# Nanobody design review: a FeoA-like domain from Bacillota

The target is a ferrous iron transporter FeoA-like domain-containing protein from Bacillota. Its site sets hydrophobic side chains beside charged ones, across helices, strands and loops, so a binder must cover a greasy surface while accommodating polar neighbors. All structures and binding effects here are computed predictions, not measurements.

Target sequence: MFGRRSRWRRGWGGGRRAARAGGARTVADLAPAEKAAVLGLAPAAPRDLNKLMALGVLPGAPLTLLQRSPSLVVQVGETVLALDEKIARTILVGPSLEG

Starting nanobody: QVQLVESGGGLVQAGGSLRLSCAASGNLSNVHAVGWYRQTPGSQRELVATIKVSGGSFAGNTNYVDSVKGRFTISGDNAKNTVYLQMSSLKPEDTAVYYCNLQKKFPGTSIAQVYWGQGTQVTVSS

This is the structural model for those sequences.
Amino acid sequence: MFGRRSRWRRGWGGGRRAARAGGARTVADLAPAEKAAVLGLAPAAPRDLNKLMALGVLPGAPLTLLQRSPSLVVQVGETVLALDEKIARTILVGPSLEG
Amino acid sequence: QVQLVESGGGLVQAGGSLRLSCAASGNLSNVHAVGWYRQTPGSQRELVATIKVSGGSFAGNTNYVDSVKGRFTISGDNAKNTVYLQMSSLKPEDTAVYYCNLQKKFPGTSIAQVYWGQGTQVTVSS
Repeated sequence: MFGRRSRWRRGWGGGRRAARAGGARTVADLAPAEKAAVLGLAPAAPRDLNKLMALGVLPGAPLTLLQRSPSLVVQVGETVLALDEKIARTILVGPSLEG
Repeated sequence: QVQLVESGGGLVQAGGSLRLSCAASGNLSNVHAVGWYRQTPGSQRELVATIKVSGGSFAGNTNYVDSVKGRFTISGDNAKNTVYLQMSSLKPEDTAVYYCNLQKKFPGTSIAQVYWGQGTQVTVSS
């Protein structure tokens, strides 16, 4: 069931009906130590998207949130990245994985 | 490309003070933030303190975990490319390996790579 917000009349930062249906999670929604698989990347600045993909942030890749403040720190493979919240929201993730 | 060397750890009595140093070398362009983490055996690394780089200097916003607020101070010396953690009123619970952490942005992006030092042991005896 749900209490998920209907897309419309969604507030700021909303996506399309398909993207907002199911309340898609992003890296910004992870708890510390939570692991999830990357589902995809939402639109963002091309240089940021290209760098994320080059670093292995691709569908299926496991990603762990290590820190939320002052910036989001994630581990992807052997690489540890710090992201601001805007970039973190571009990385769509699936359900929590147990490590 | 970036190397971090921690120093200043050691054995200290409860209530005492230590100052940790993290000397950074290598290509330090686009450094965004520097910080300290700590770890005890069997636990994940815990954030202790961070300082953001503002205007090319260690003068930006600071952030601390609640357990060290008022006791620890992060600061930097741009001329030496060194960040410090001044620790006072130390407690046995502060015993850990302390790691320096540096965040360097990839050019033209908002994404940073994180670098770690080797760690320095701090032991606080009762």

Numbering is sequential along each chain, without an antibody scheme. Every mutation is in the binder, and each candidate is built on and compared with the baseline, the best design so far.

## 1. Phe106Asn + Ala112Val

In CDR3, Phe106 rests against target Lys51 and Leu55, while Ala112 forms a backbone-to-backbone hydrogen bond with target Ala82. The pair is flagged for a large predicted affinity loss. No reliable bound arrangement emerges. Losing the ring or crowding the backbone pairing could be responsible, but the effects cannot be separated.

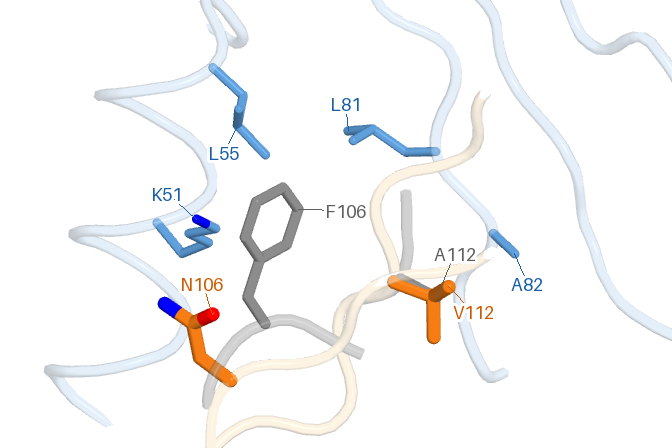
Phe106Asn + Ala112Val near target Lys51, Leu55, Leu81 and Ala82, with old side chains gray, new ones orange and target residues blue. Here and below, any dashes link polar atoms that lie close in one sampled model; only those that persist from model to model count as bonds in the text.

## 2. Gly108Thr + Thr109Tyr

Gly108 grazes target Arg47 and Asp48, and Thr109 lies against target Arg47 and Lys51. Carrying both mutations, the binder is predicted to bind far worse than the baseline. Its placement is too uncertain to assign contacts. Added bulk may disrupt this CDR3 segment, though neither mutation can be singled out.

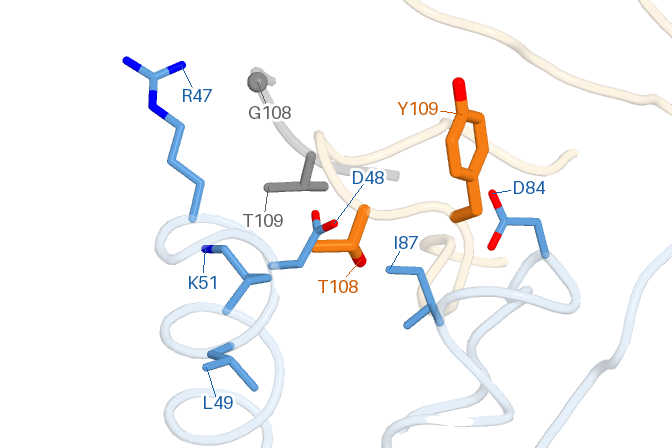
Gly108Thr + Thr109Tyr laid onto the earlier design's pose, near target Arg47, Asp48, Lys51 and Asp84.

## 3. Phe106Gln

Phe106, which covers target Lys51 and Leu55, now changes alone. The mutation is expected to weaken binding. Glutamine only brushes those residues, and binder Ser110 trades its hydrogen bond to target Asp48 for one to Asp84. A polar amide probably covers leucine and the hydrocarbon stem of lysine less well than a ring does.

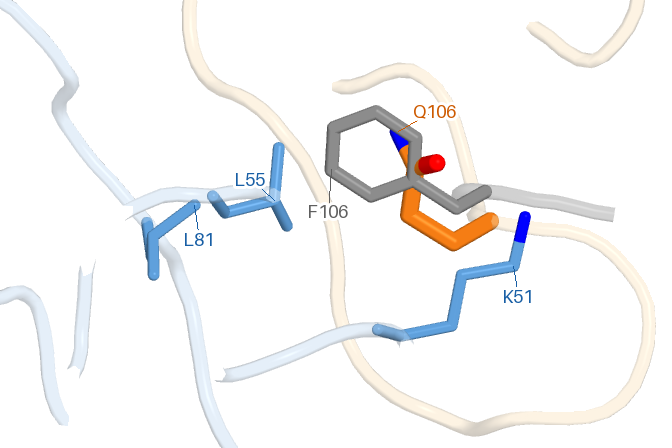
Phe106Gln beside target Lys51, Leu55 and Leu81.

## 4. Gln103Glu + Ala112Tyr

Gln103, in CDR3, hydrogen-bonds to target Ser71 and contacts Ala82, the backbone partner of binder Ala112. With both mutations in place, the binder is predicted to bind better, and this becomes the baseline. Tyr112 keeps the backbone bond, Glu103 only skims Ser71 and Ala82, and framework Tyr37 gains contact with target Pro70. These contacts do not clearly explain the gain or assign it to either mutation.

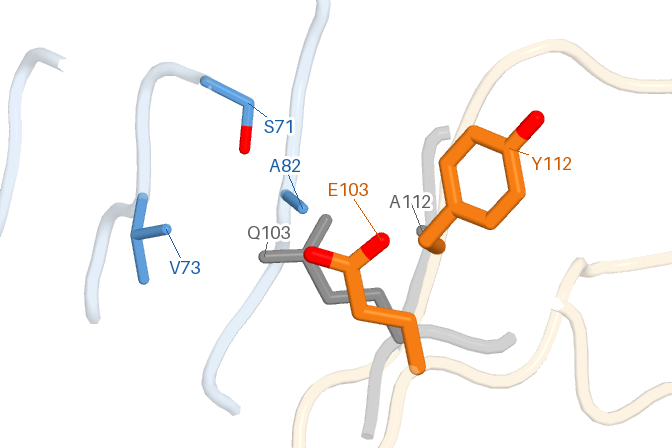
Gln103Glu + Ala112Tyr near target Ser71, Val73 and Ala82.

## 5. Ala33Leu

The binder's Ala33, in CDR1, has no consistent target contact. Leucine here raises predicted affinity and is carried forward. It just reaches target Pro70, while binder Ser110 gains contact with target Ile87. The longer hydrophobic side chain may begin to cover the proline ring, although the contact is light.

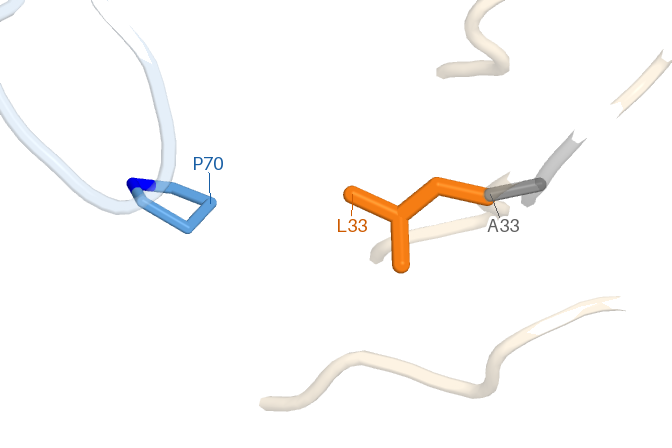
Ala33Leu beside target Pro70.

## 6. Tyr112Ala

In the current baseline, Tyr112 both leans on target Ala82 and bonds to its backbone. With alanine restored, the modelled interface is more stable, so the reversion is kept alongside Glu103 and Leu33. The backbone bond survives without the ring's contact. That bond appears to be what matters here, and tyrosine's bulk may carry a cost.

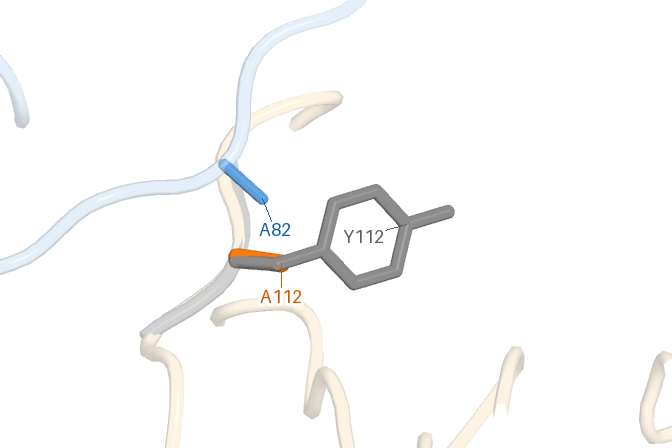
Tyr112Ala beside target Ala82.

## 7. Glu103Ile

Glu103 by now hydrogen-bonds to target Ser71 and sits against Ala82. Isoleucine draws a flag for a large predicted affinity loss. It retains the Ala82 contact but cannot make the side-chain hydrogen bond. Binder Leu33 and Thr50 also lose target Pro70, and Ile111 loses target Leu81, suggesting that the Ser71 bond helps seat the wider interface.

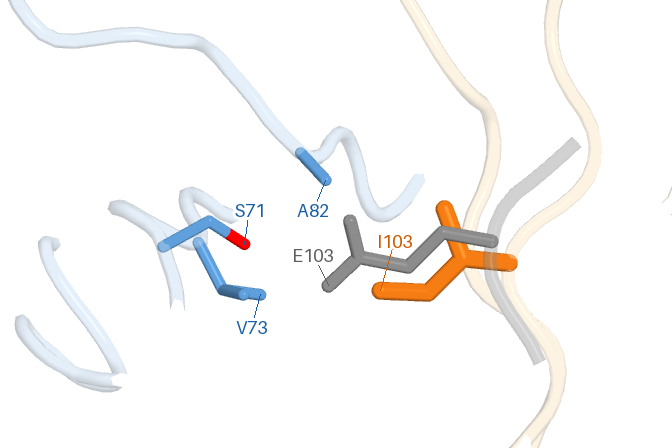
Glu103Ile near target Ser71, Val73 and Ala82.

## 8. Phe106Ile + Val114Phe

Phe106 covers target Lys51 and Leu55. Val114, also in CDR3, nestles against target Val73, Val80, Leu81 and Ala82 and bonds to the Val80 backbone. The double mutant is predicted to bind far worse than the baseline. Ile106 misses Leu55, while Phe114 keeps the backbone bond but loses Leu81 and Ala82. Both replacements are hydrophobic, so shape is the likely problem, at either position or both.

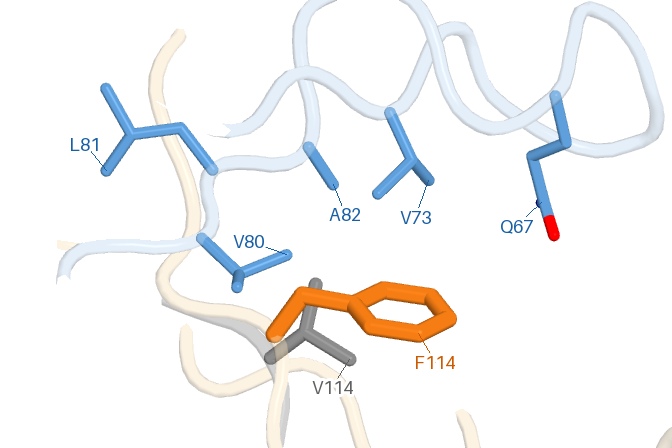
Val114Phe near target Gln67, Val73, Val80, Leu81 and Ala82.

## 9. Glu103Thr

Glu103, with its bond to target Ser71 and contact with Ala82, is replaced by a shorter polar residue. This is expected to weaken binding sharply. Threonine makes no Ser71 bond and scarcely meets Ala82; binder Leu33 again loses target Pro70, and Ile111 loses target Leu81. Taken with isoleucine, this suggests the position needs both polarity and reach.

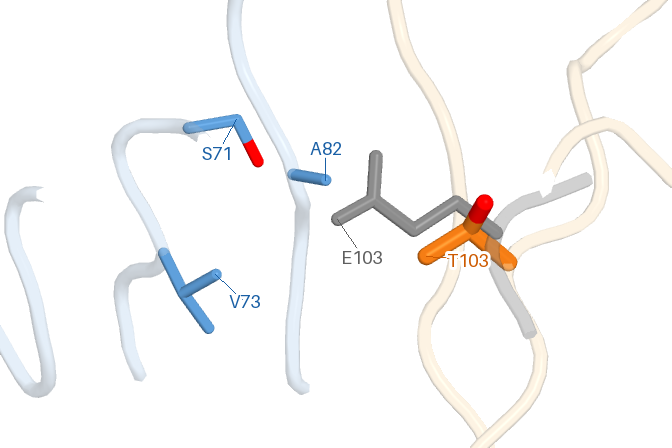
Glu103Thr near target Ser71, Val73 and Ala82.

## 10. Gly108Lys

Gly108 makes only glancing contact with target Arg47. With lysine in place, predicted binding is about the same, and the baseline stands. Lys108 lies against Arg47 but brings positive charges together, so repulsion may offset the added contact. Glycine is evidently dispensable here in the model.

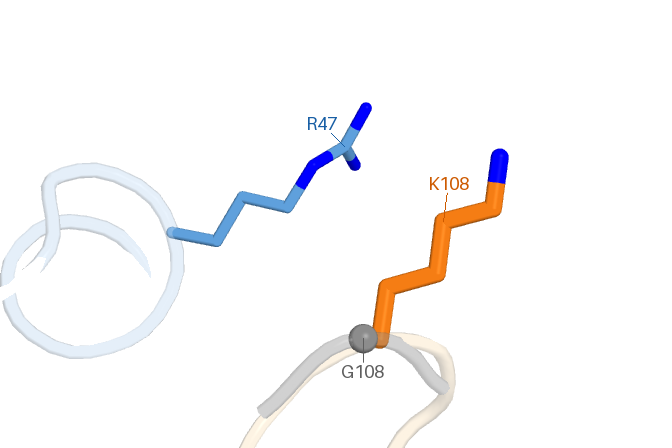
Gly108Lys beside target Arg47.

## 11. Ile111Val

Ile111, in CDR3, fits among target Asp48, Lys51, Leu52, Leu81 and Leu83. Valine leaves predicted affinity essentially unchanged and is not adopted. It loses Asp48 but keeps the others, while the backbone of binder Gly108 gains a hydrogen bond to target Arg47. The smaller branched side chain seems sufficient for this leucine-rich patch.

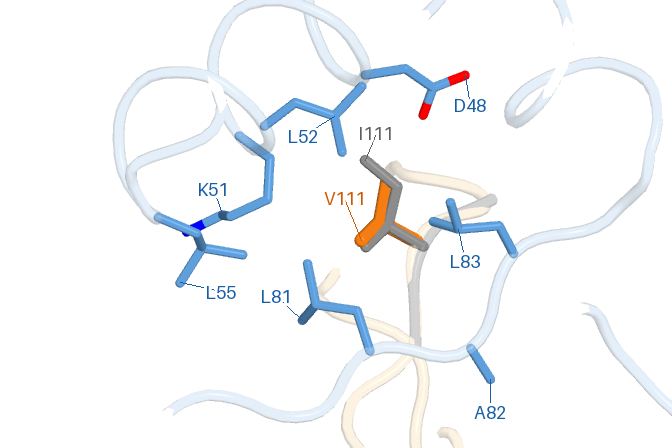
Ile111Val among target Asp48, Lys51, Leu52, Leu81 and Leu83.

## 12. Ser29Phe

Ser29, in CDR1, makes no lasting contact with the target. The modelled interface after mutation is about as stable as before, so serine stays. Phenylalanine finds no partner either, probably because the position is too far away.

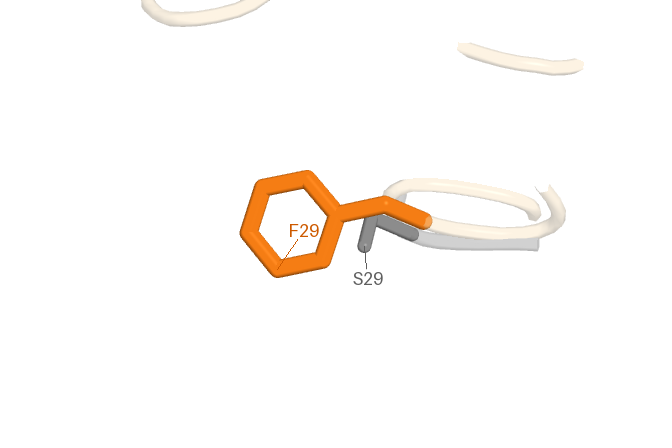
Ser29Phe, with no target residue close enough to draw.

## 13. Ala112Ser

Ala112 holds the backbone bond to target Ala82. Serine is flagged as making little predicted difference, and alanine stays. The bond persists, although binder Ile111 loses contact with target Leu81. This fits a position that works mainly through its backbone.

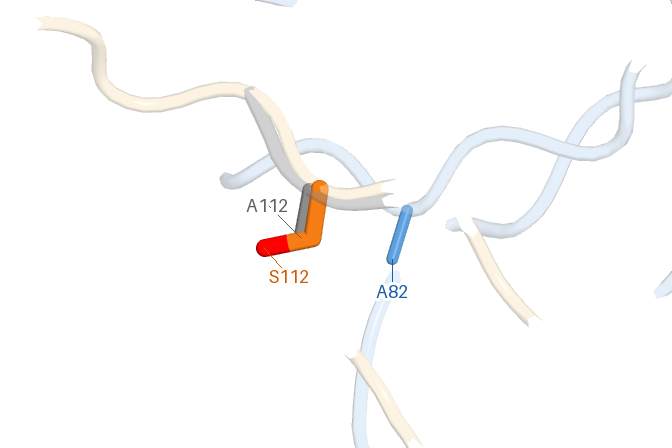
Ala112Ser beside target Ala82.

## 14. His32Glu + Ser54Val

Neither His32 in CDR1 nor Ser54 in CDR2 steadily touches the target. Carrying both mutations, the binder is predicted to bind much like the baseline, which is retained. Neither new residue engages the target, which likely explains the flat result. Binder Thr50 loses target Pro70 without evident cost.

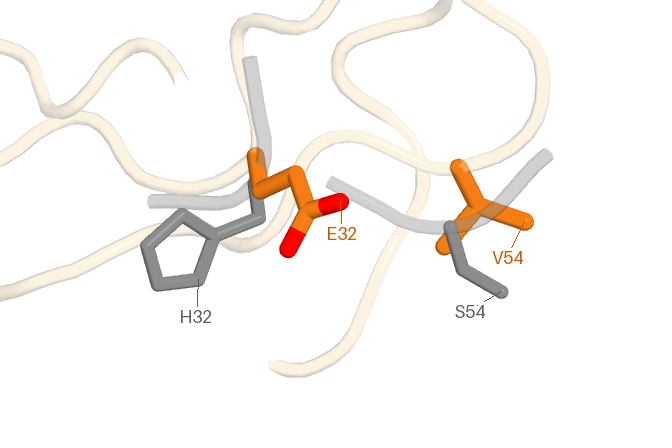
His32Glu + Ser54Val, with no target residue near enough to show.

## 15. Leu33Tyr + Val114Phe

Leu33 now rests on target Pro70, and Val114 packs against the target's strands while bonding to the Val80 backbone. The pair is expected to weaken binding greatly. Tyr33 keeps Pro70, but framework Leu47 loses it. Phe114 retains Val73 and Ala82 while losing Val80, Leu81 and the backbone bond. Both candidates containing Phe114 fare badly, which suggests it is too bulky, though it is never tested alone.

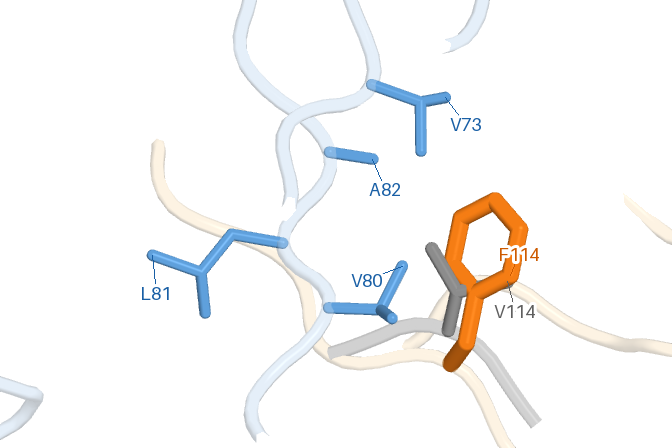
Val114Phe near target Val73, Val80, Leu81 and Ala82.

## 16. His32Gln

His32, which has no steady target partner, changes alone. With glutamine, predicted binding is about the same, and histidine stays. Gln32 also fails to engage the target, consistent with a position outside the interface.

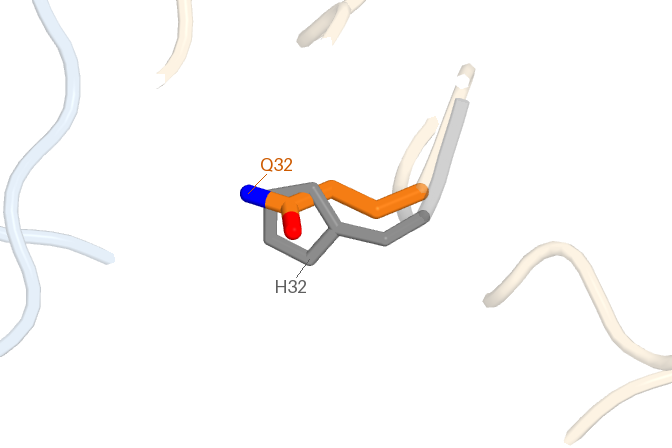
His32Gln, with no target residue in drawing range.

## The best design and what this target wants

The best design is candidate 6, which differs from the start by Ala33Leu + Gln103Glu. It is predicted to bind far better than the starting nanobody, with a confidently modelled interface.

Final sequence: QVQLVESGGGLVQAGGSLRLSCAASGNLSNVHLVGWYRQTPGSQRELVATIKVSGGSFAGNTNYVDSVKGRFTISGDNAKNTVYLQMSSLKPEDTAVYYCNLEKKFPGTSIAQVYWGQGTQVTVSS

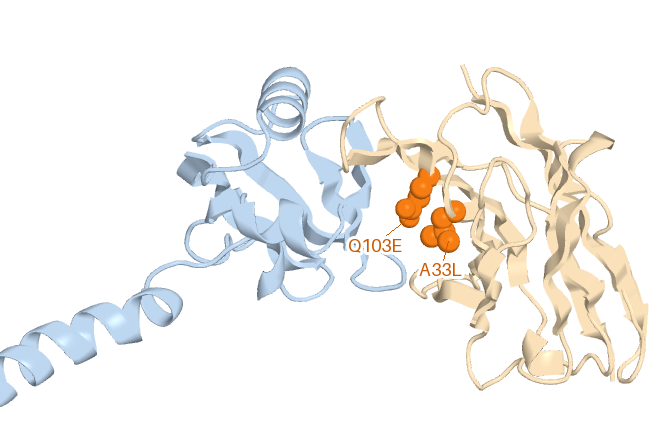
The final complex, with the target pale blue, the binder pale orange and side chains that differ from the start as orange spheres.

The predictions favor a CDR3 that pairs with a target strand, with binder positions 112 and 114 bonding to the backbone of Ala82 and Val80. Position 112 suits a small residue, alanine or serine, and position 114 is safest as valine.

Around that pairing, they favor phenylalanine at 106 over target Lys51 and Leu55, isoleucine or valine at 111 against the target's leucines, and a long polar side chain at 103 reaching target Ser71, glutamate in the best design. Binder Leu33, with Leu47 and Thr50, covers target Pro70. Binder Tyr37 hydrogen-bonds to target Gln67, and Ser110 to target Asp48, though neither is varied.

The predictions argue against short or nonpolar residues at 103 and against giving up the ring at 106. Less certainly, since they appear only in pairs, Phe114 and the Thr108 + Tyr109 combination are best avoided. The mutations tried at 29, 32 and 54, and lysine at 108, bring no predicted benefit.